The binder covers the N-terminal helix of a 4Fe-4S ferredoxin-type domain-containing protein from Oxalicibacterium, along with a neighboring patch of strand and loop. The helix presents a mix of hydrophobic and charged side chains, while the patch offers a leucine, a histidine and several polar and acidic residues. All structures and outcomes described here are model predictions, and none comes from an experiment.

Target sequence: MNTLQYLENIRRAAMKTHRETYRGWPLQVTARLCSENKDCEDCHYCPLIVVTEQQSIGFRELEVCCDRGYCSVDECVNAGIALAHQFIDCRV

The starting design is a 93-residue minibinder: SRFPYMIIRKLKRAKTPEQLKLALSFIAELALRLYRAGYRGFVRRIARIIARDIPPDPGAPFTPEKAARLSPEGRRELLELLREIAEDIEANN

Co-folded model of the target and the binder:
């Protein structure tokens, strides 16, 4: 195992992934450490939000943007779920 | 600029295995950012300090119990290295 793989395994331990299907749209929210510092000193979790839209041929993965950080993994996941639901609600 | 100092605080304040796991996860994130920025020497030093106490375990998750293996010496060395990194980043801004 090389240095990067070792460190990536440790970094991944601060992540949490939630998967569900909402109104027929698969969605995934991953809480991860933010790519950059946020204004809130302790808000270091950023959601990666991906929804899957059924197409005529195949499917399309869409990222729902969120620039806000959250202070806990659970808070981050819950915020990401709410944003994904909002995104889907506006399109069904 | 504040990221290394935030990590130093998390590591200093870590009292439980869960807190220590979180602190080490932030250190790993910093190391990966440093790698992308070309600071490979710091990255190798971070990995060597941690791996001395916590051997690689391919295919297994990094747990609080593994994080708790970090020795007092390893913690001290990481704090010293994190301060060195923070100073280097400031000197290059």
């Amino acid at each position: 195992m090389n240095t990067l793989q070792y460190l990536e395994n440790i970094r991944r331990a601060a992540m949490k992934t939630h998967r569900e299907t909402y109104r027929g749209w698969p969605l995934q929210v991953t809480a991860r450490l933010c790519s950059e510092n946020k204004d809130c000193e302790d808000c270091h979790y950023c959601p990666l939000i991906v929804v899957t839209e059924q197409q005529s041929i195949g499917f399309r993965e869409l990222e729902v943007c969120c620039d806000r950080g959250y202070c806990s993994v659970d808070e981050c996941v819950n915020a990401g779920i709410a944003l994904a639901h909002q995104f889907i609600d506006c399109r069904v | 600029s504040r990221f290394p100092y935030m990590i130093i605080r998390k590591l200093k304040r870590a009292k439980t295995p869960e807190q220590l796991k979180l602190a080490l996860s932030f250190i790993a994130e910093l190391a990966l950012r440093l790698y992308r920025a070309g600071y490979r020497g710091f990255v190798r030093r971070i990995a060597r300090i941690i791996a001395r106490d916590i051997p690689p375990d391919p295919g297994a998750p990094f747990t609080p119990e593994k994080a708790a293996r970090l020795s007092p010496e390893g913690r001290r060395e990481l704090l010293e290295l994190l301060r060195e990194i923070a100073e280097d980043i400031e000197a290059n801004n």

Binder helix 2 lies across target L4, L7, E8, I10 and R11 and reaches target L33 and H44. Helix 3 and the loop after it follow target M1, Y6, N9 and A13, while helix 1 meets target E41 and H44. Edits always refer to the binder, and each mutant is built from and compared with the incumbent, the best design so far.

With I46Y/P55H/F62L, predicted binding is greatly reduced. The mutant has no reliable pose, so only the old contacts can be read. Binder I46 in helix 3 and P55 in the loop only graze the target, whereas F62 rests on target I10 and A13. Shrinking that ring may cost hydrophobic contact, but a bulky tyrosine or the loss of a proline could also disturb the binder's shape.

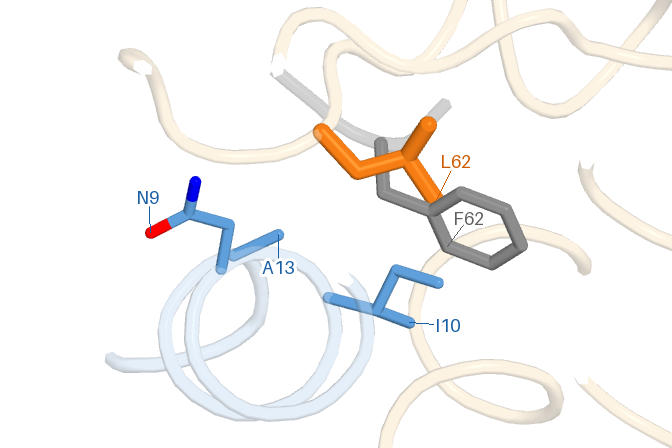
F62L is shown near target N9, I10 and A13, with the old side chain gray, the new one orange and target residues blue. Each close-up shows one of several predicted models, with close polar atoms joined by dashes; the text follows the consensus of the predictions, so the two can differ.

F26A/R33E/F62T is expected to be a weaker binder. On helix 2, A26 no longer reaches target L33 and H44, and E33 gives up the arginine's hydrogen bond to the target C34 backbone. T62 keeps target I10 and bonds backbone to backbone with target N9, but leaves A13. The pose shifts and binder E29 loses its salt bridge to target R11, plausibly because both aromatic supports are gone.

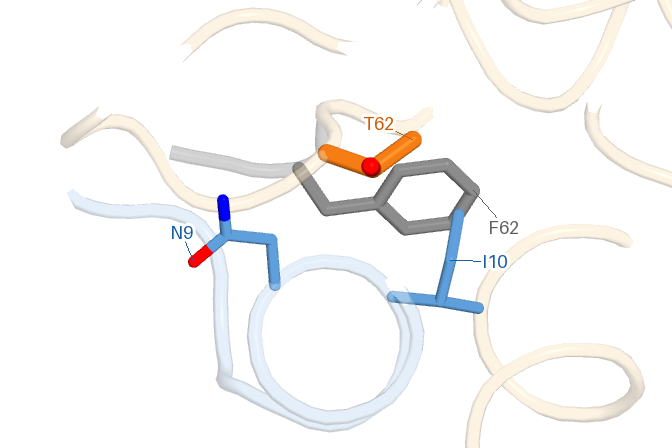
F62T is shown beside target N9 and I10, with the old binder laid onto the new pose.

S1N/A51P/P56Y leaves predicted binding essentially unchanged. Binder residue 1 stays peripheral. P51, in helix 3, loses the alanine's backbone hydrogen bond to target Y6 but lies against target M1 and Y6. In the loop, Y56 trades target M1 for Q5 and N9 while keeping Y6. This edge seems to accept different ways of covering the target tyrosine.

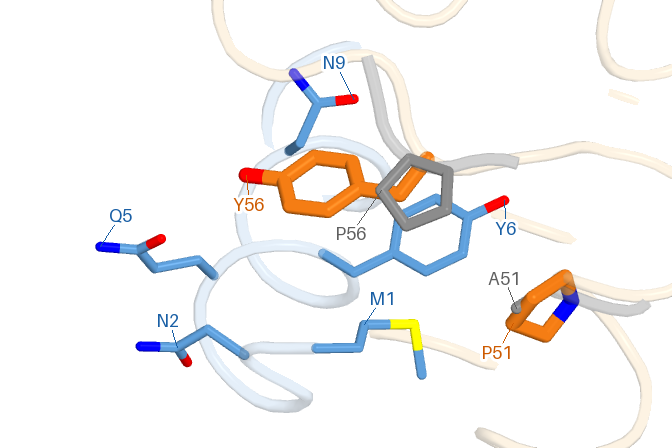
P56Y and A51P are shown with target M1, N2, Q5, Y6 and N9.

For K21R/F26Y/A60D, predicted binding is about the same. R21 on helix 2 adds a hydrogen bond to the target A13 backbone. Y26 retains the phenylalanine's packing and hydrogen-bonds to target H44, and D60 preserves the loop's backbone bond to target N9. Binder R33 and A51 lose their hydrogen bonds, however, which may offset the gains.

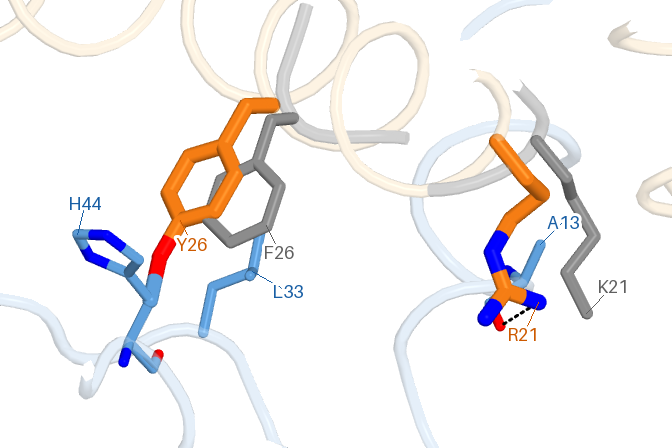
F26Y and K21R are shown with target A13, L33 and H44.

F26L/R33V/I54L also makes little difference to predicted binding. L26 still covers target L33 and H44, suggesting that a sizeable nonpolar side chain suffices there. V33 only brushes target S35, so the arginine's hydrogen bond looks dispensable. L54 keeps the loop's bond to target Y6, which is made through the binder's backbone.

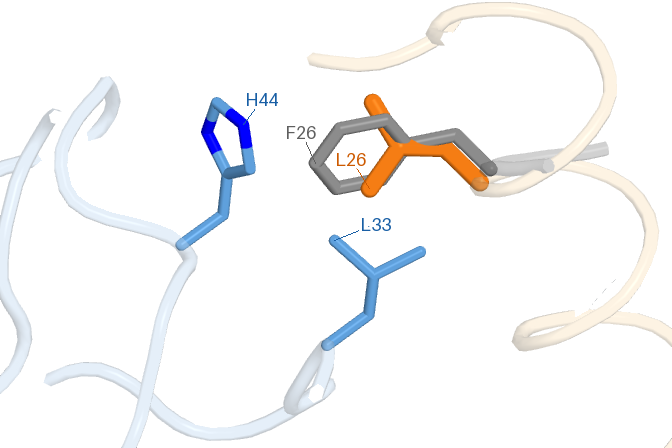
F26L is shown against target L33 and H44.

Predicted binding falls sharply with E29P/I54T, and no dependable pose emerges. In the incumbent, E29 forms a salt bridge with target R11 and touches target L33. Proline removes the charge and probably distorts helix 2, since it cannot donate a helical hydrogen bond. T54 also makes the loop more polar beside target Y6, so the loss cannot be assigned to the proline alone.

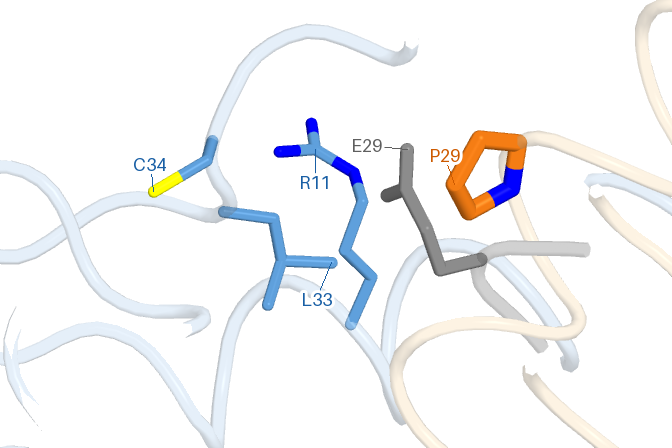
E29P is shown near target R11, L33 and C34.

S25G/A28V/L32K is expected to be a far weaker binder, and the model cannot place it with confidence. All three positions face the target from helix 2. Binder S25 hydrogen-bonds to the target I10 backbone, A28 nestles against target L7, I10 and R11, and L32 covers target L7, E8 and R11. Glycine may loosen the helix, valine may crowd a close fit, and lysine would bring positive charge near the target arginine.

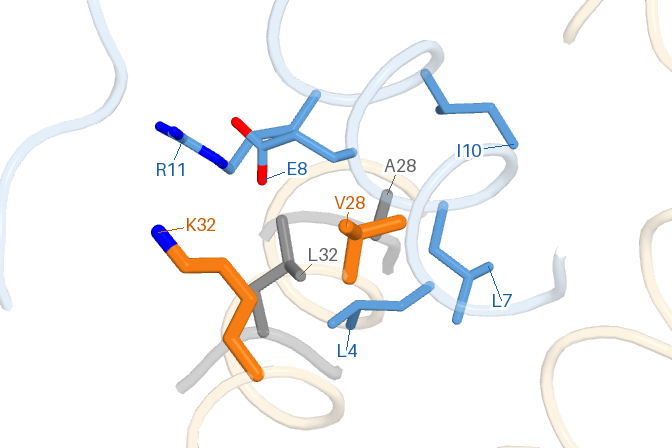
A28V and L32K are shown with target L4, L7, E8, I10 and R11.

F3L/F26D/L32E greatly reduces predicted binding. Binder position 3, in helix 1, is marginal before and after. D26 leaves target H44 and sets a charge against hydrophobic target L33. E32 gains a salt bridge to target R11, but abandons target L7 and sits close to the like-charged target E8. The new ion pair seems a poor exchange for nonpolar packing.

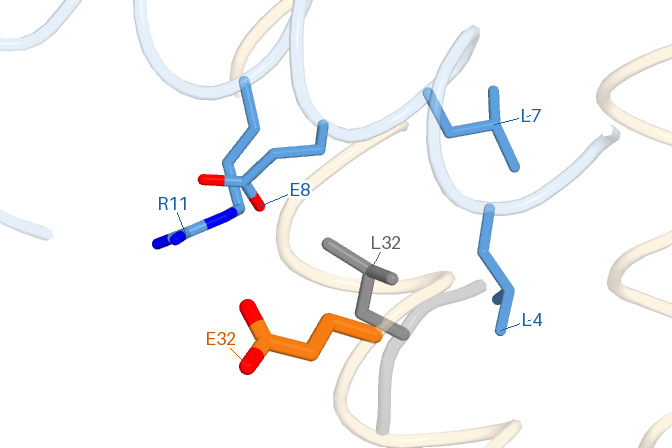
L32E is shown with target L4, L7, E8 and R11.

Y35M/F62K gives a plainly weaker predicted binder. M35 on helix 2 contacts target L4, as the tyrosine does. K62, though, leaves target I10 and scarcely reaches A13, and the binder loop also loses its hold on target M1 and N9. The lysine is the likelier cause, since its charged tip suits this hydrophobic spot poorly.

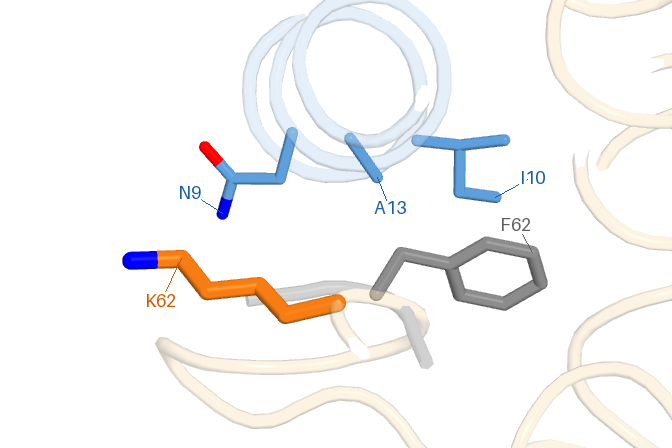
F62K is shown near target N9, I10 and A13.

With K21F/R33H, predicted binding is effectively unchanged. F21 extends from target A13 onto A14, while H33 gives up the bond to target C34 and only skims S35. Binder K10 gains hydrogen bonds to target E41 and H44 as binder S25 loses its bond to target I10. The gains and losses appear to balance.

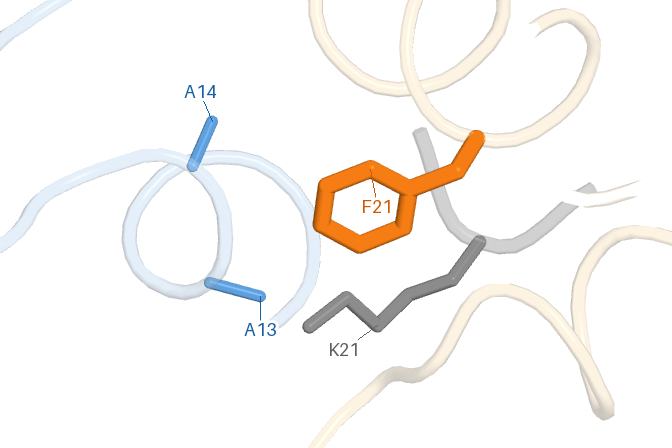
K21F is shown beside target A13 and A14.

A47V/P58F has no clear effect on predicted binding. In helix 3, V47 keeps target L7 and adds M1, T3 and Y6, while F58 in the loop moves from target M1 to Q5 and Y6. The contacts do not clearly explain why broader packing brings no benefit, though binder R36 now lies near the like-charged target R11.

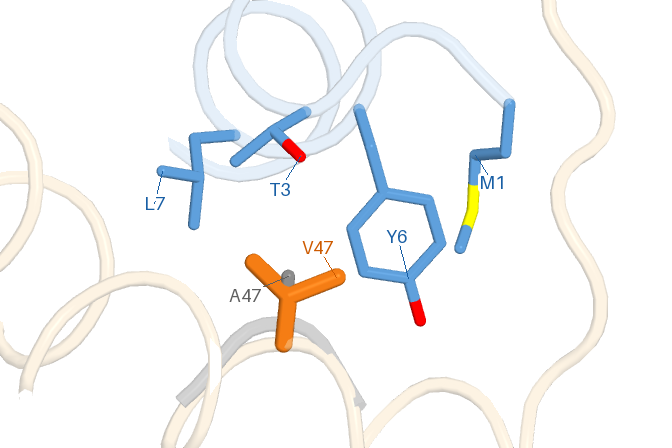
A47V is shown with target M1, T3, Y6 and L7.

S25E/A28Q is expected to bind much more weakly, and yields no trustworthy pose. The incumbent's serine and alanine sit where helix 2 passes close to target I10. Long polar replacements probably cannot fit without pushing the helices apart.

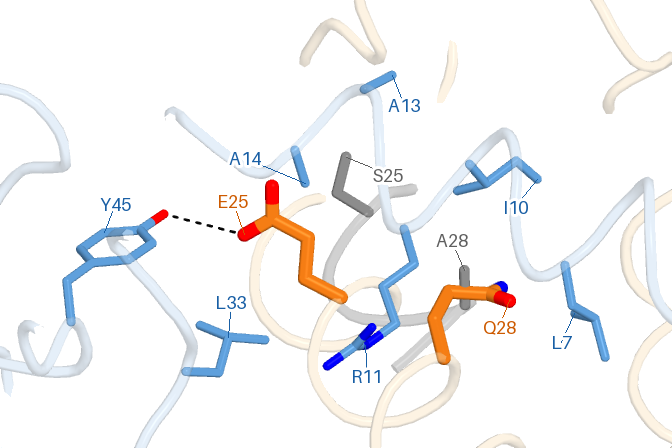
S25E and A28Q are shown with target L7, I10, R11, A13, A14, L33 and Y45.

F26Y/L32F/D57E improves predicted binding and becomes the incumbent, with all three edits carried forward. F32 keeps the leucine's contacts with target L7, E8 and R11 and extends to target L4. Y26 stays on target L33, leaves H44 and hydrogen-bonds to the target C34 backbone. E57 in the loop barely reaches target M1, and binder M6 moves from target H44 to E36 and N37. Wider hydrophobic cover and the new hydrogen bond may both help, but no edit is isolated.

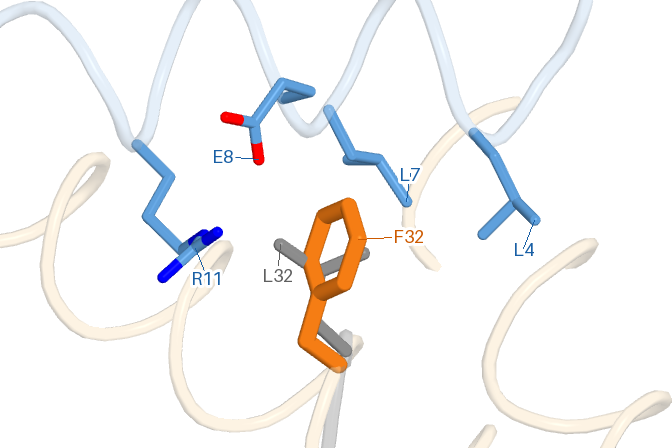
L32F is shown with target L4, L7, E8 and R11, with the old binder laid onto the new pose.

L22V/I46L is expected to be a stronger binder still, and both edits pass into the new incumbent. V22 on helix 2 touches target H44, as the leucine does, while L46 in helix 3 loses a faint contact with target L7. Binder K10 now lies against target H44, and binder E29 packs less against target R11. These small changes do not explain the gain.

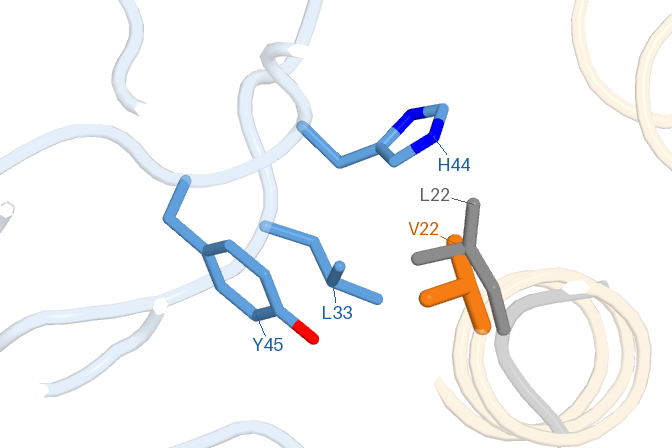
L22V is shown near target L33, H44 and Y45.

Under S25D/F32I/F62L, predicted binding is greatly reduced. D25 loses the hydrogen bond to target I10 and presses its charge against nonpolar target A14 and L33. I32 no longer reaches target L4, L62 leaves target A13, and binder A60 loses its backbone bond to target N9. Burying an acid while shrinking both aromatic side chains probably accounts for the drop.

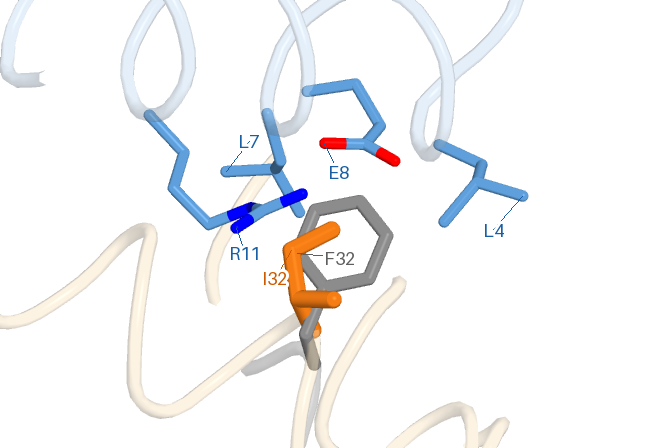
F32I is shown with target L4, L7, E8 and R11.

S25A/F32L leaves predicted binding about level with the incumbent. A25 cannot make the serine's hydrogen bond and only lightly touches the target, suggesting that a small, uncharged side chain matters more here than the hydroxyl. L32 releases target L4 but keeps L7, E8 and R11, and binder E18 gains a hydrogen bond to target Y45. The phenylalanine therefore does not look essential.

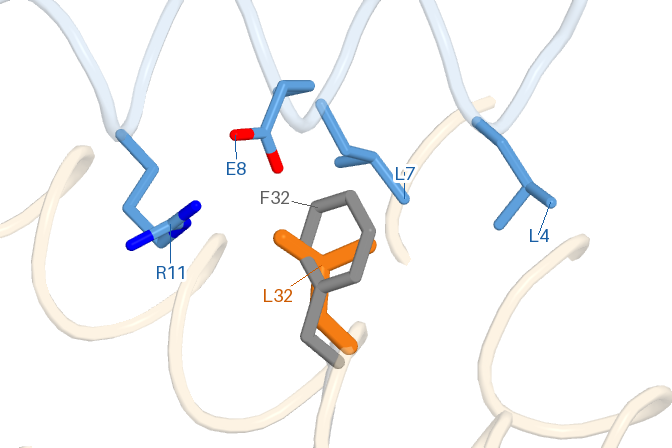
F32L is shown with target L4, L7, E8 and R11.

V22A/R33Y is expected to be a weaker binder. A22 still contacts target H44 and adds Y45. Y33 loses the hydrogen bond that the incumbent's arginine makes to target S35 and has no lasting contact, and binder M6 also leaves S35. A looser hold on that target loop may contribute, but valine and histidine are tolerated at binder position 33 in earlier mutants, so the cause is uncertain.

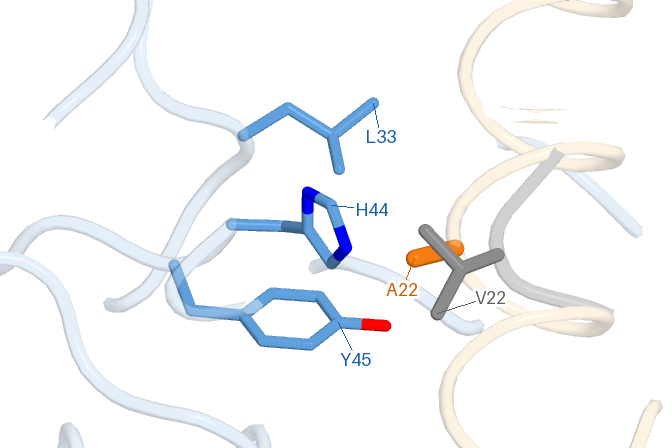
V22A is shown near target L33, H44 and Y45.

The best design overall is the incumbent carrying L22V/F26Y/L32F/I46L/D57E. Its modelled interface is confident, and its predicted binding is greatly improved over the start.

Final sequence: SRFPYMIIRKLKRAKTPEQLKVALSYIAELAFRLYRAGYRGFVRRLARIIARDIPPEPGAPFTPEKAARLSPEGRRELLELLREIAEDIEANN

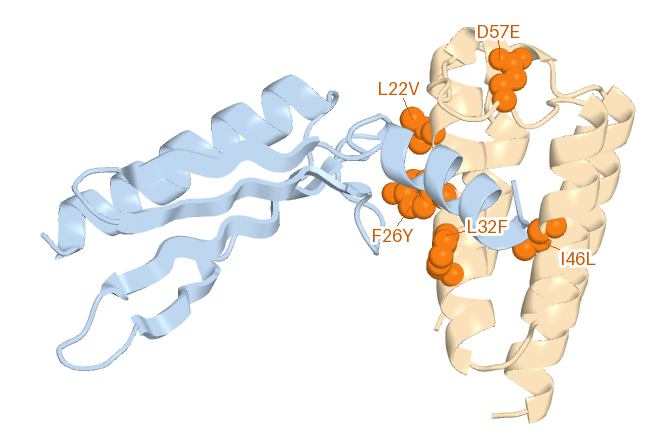
The final complex is shown with the target pale blue, the binder pale orange and the side chains that differ from the start as orange spheres.

The predictions favor a binder whose helix 2 fits closely against the target helix, although every preference is inferred from combined edits. Binder position 25 suits serine or alanine, and position 28 is best left as alanine beside target I10 and R11. Position 32 favors phenylalanine or leucine over target L7. Position 26 favors tyrosine, phenylalanine or leucine on target L33, with tyrosine able to add a hydrogen bond. The best design also keeps E29 paired with target R11, V22 against target H44 and R33 bonded to target S35.

In the binder loop, the predictions favor retaining F62 over target I10 and A13, since every mutant that replaces it is expected to bind more weakly. Binder positions 21, 47, 51, 56 and 58 accept changes without predicted gain. The changes to avoid are long or acidic side chains at 25, added bulk at 28, charge at 26, 32 or 62, and proline in the middle of helix 2.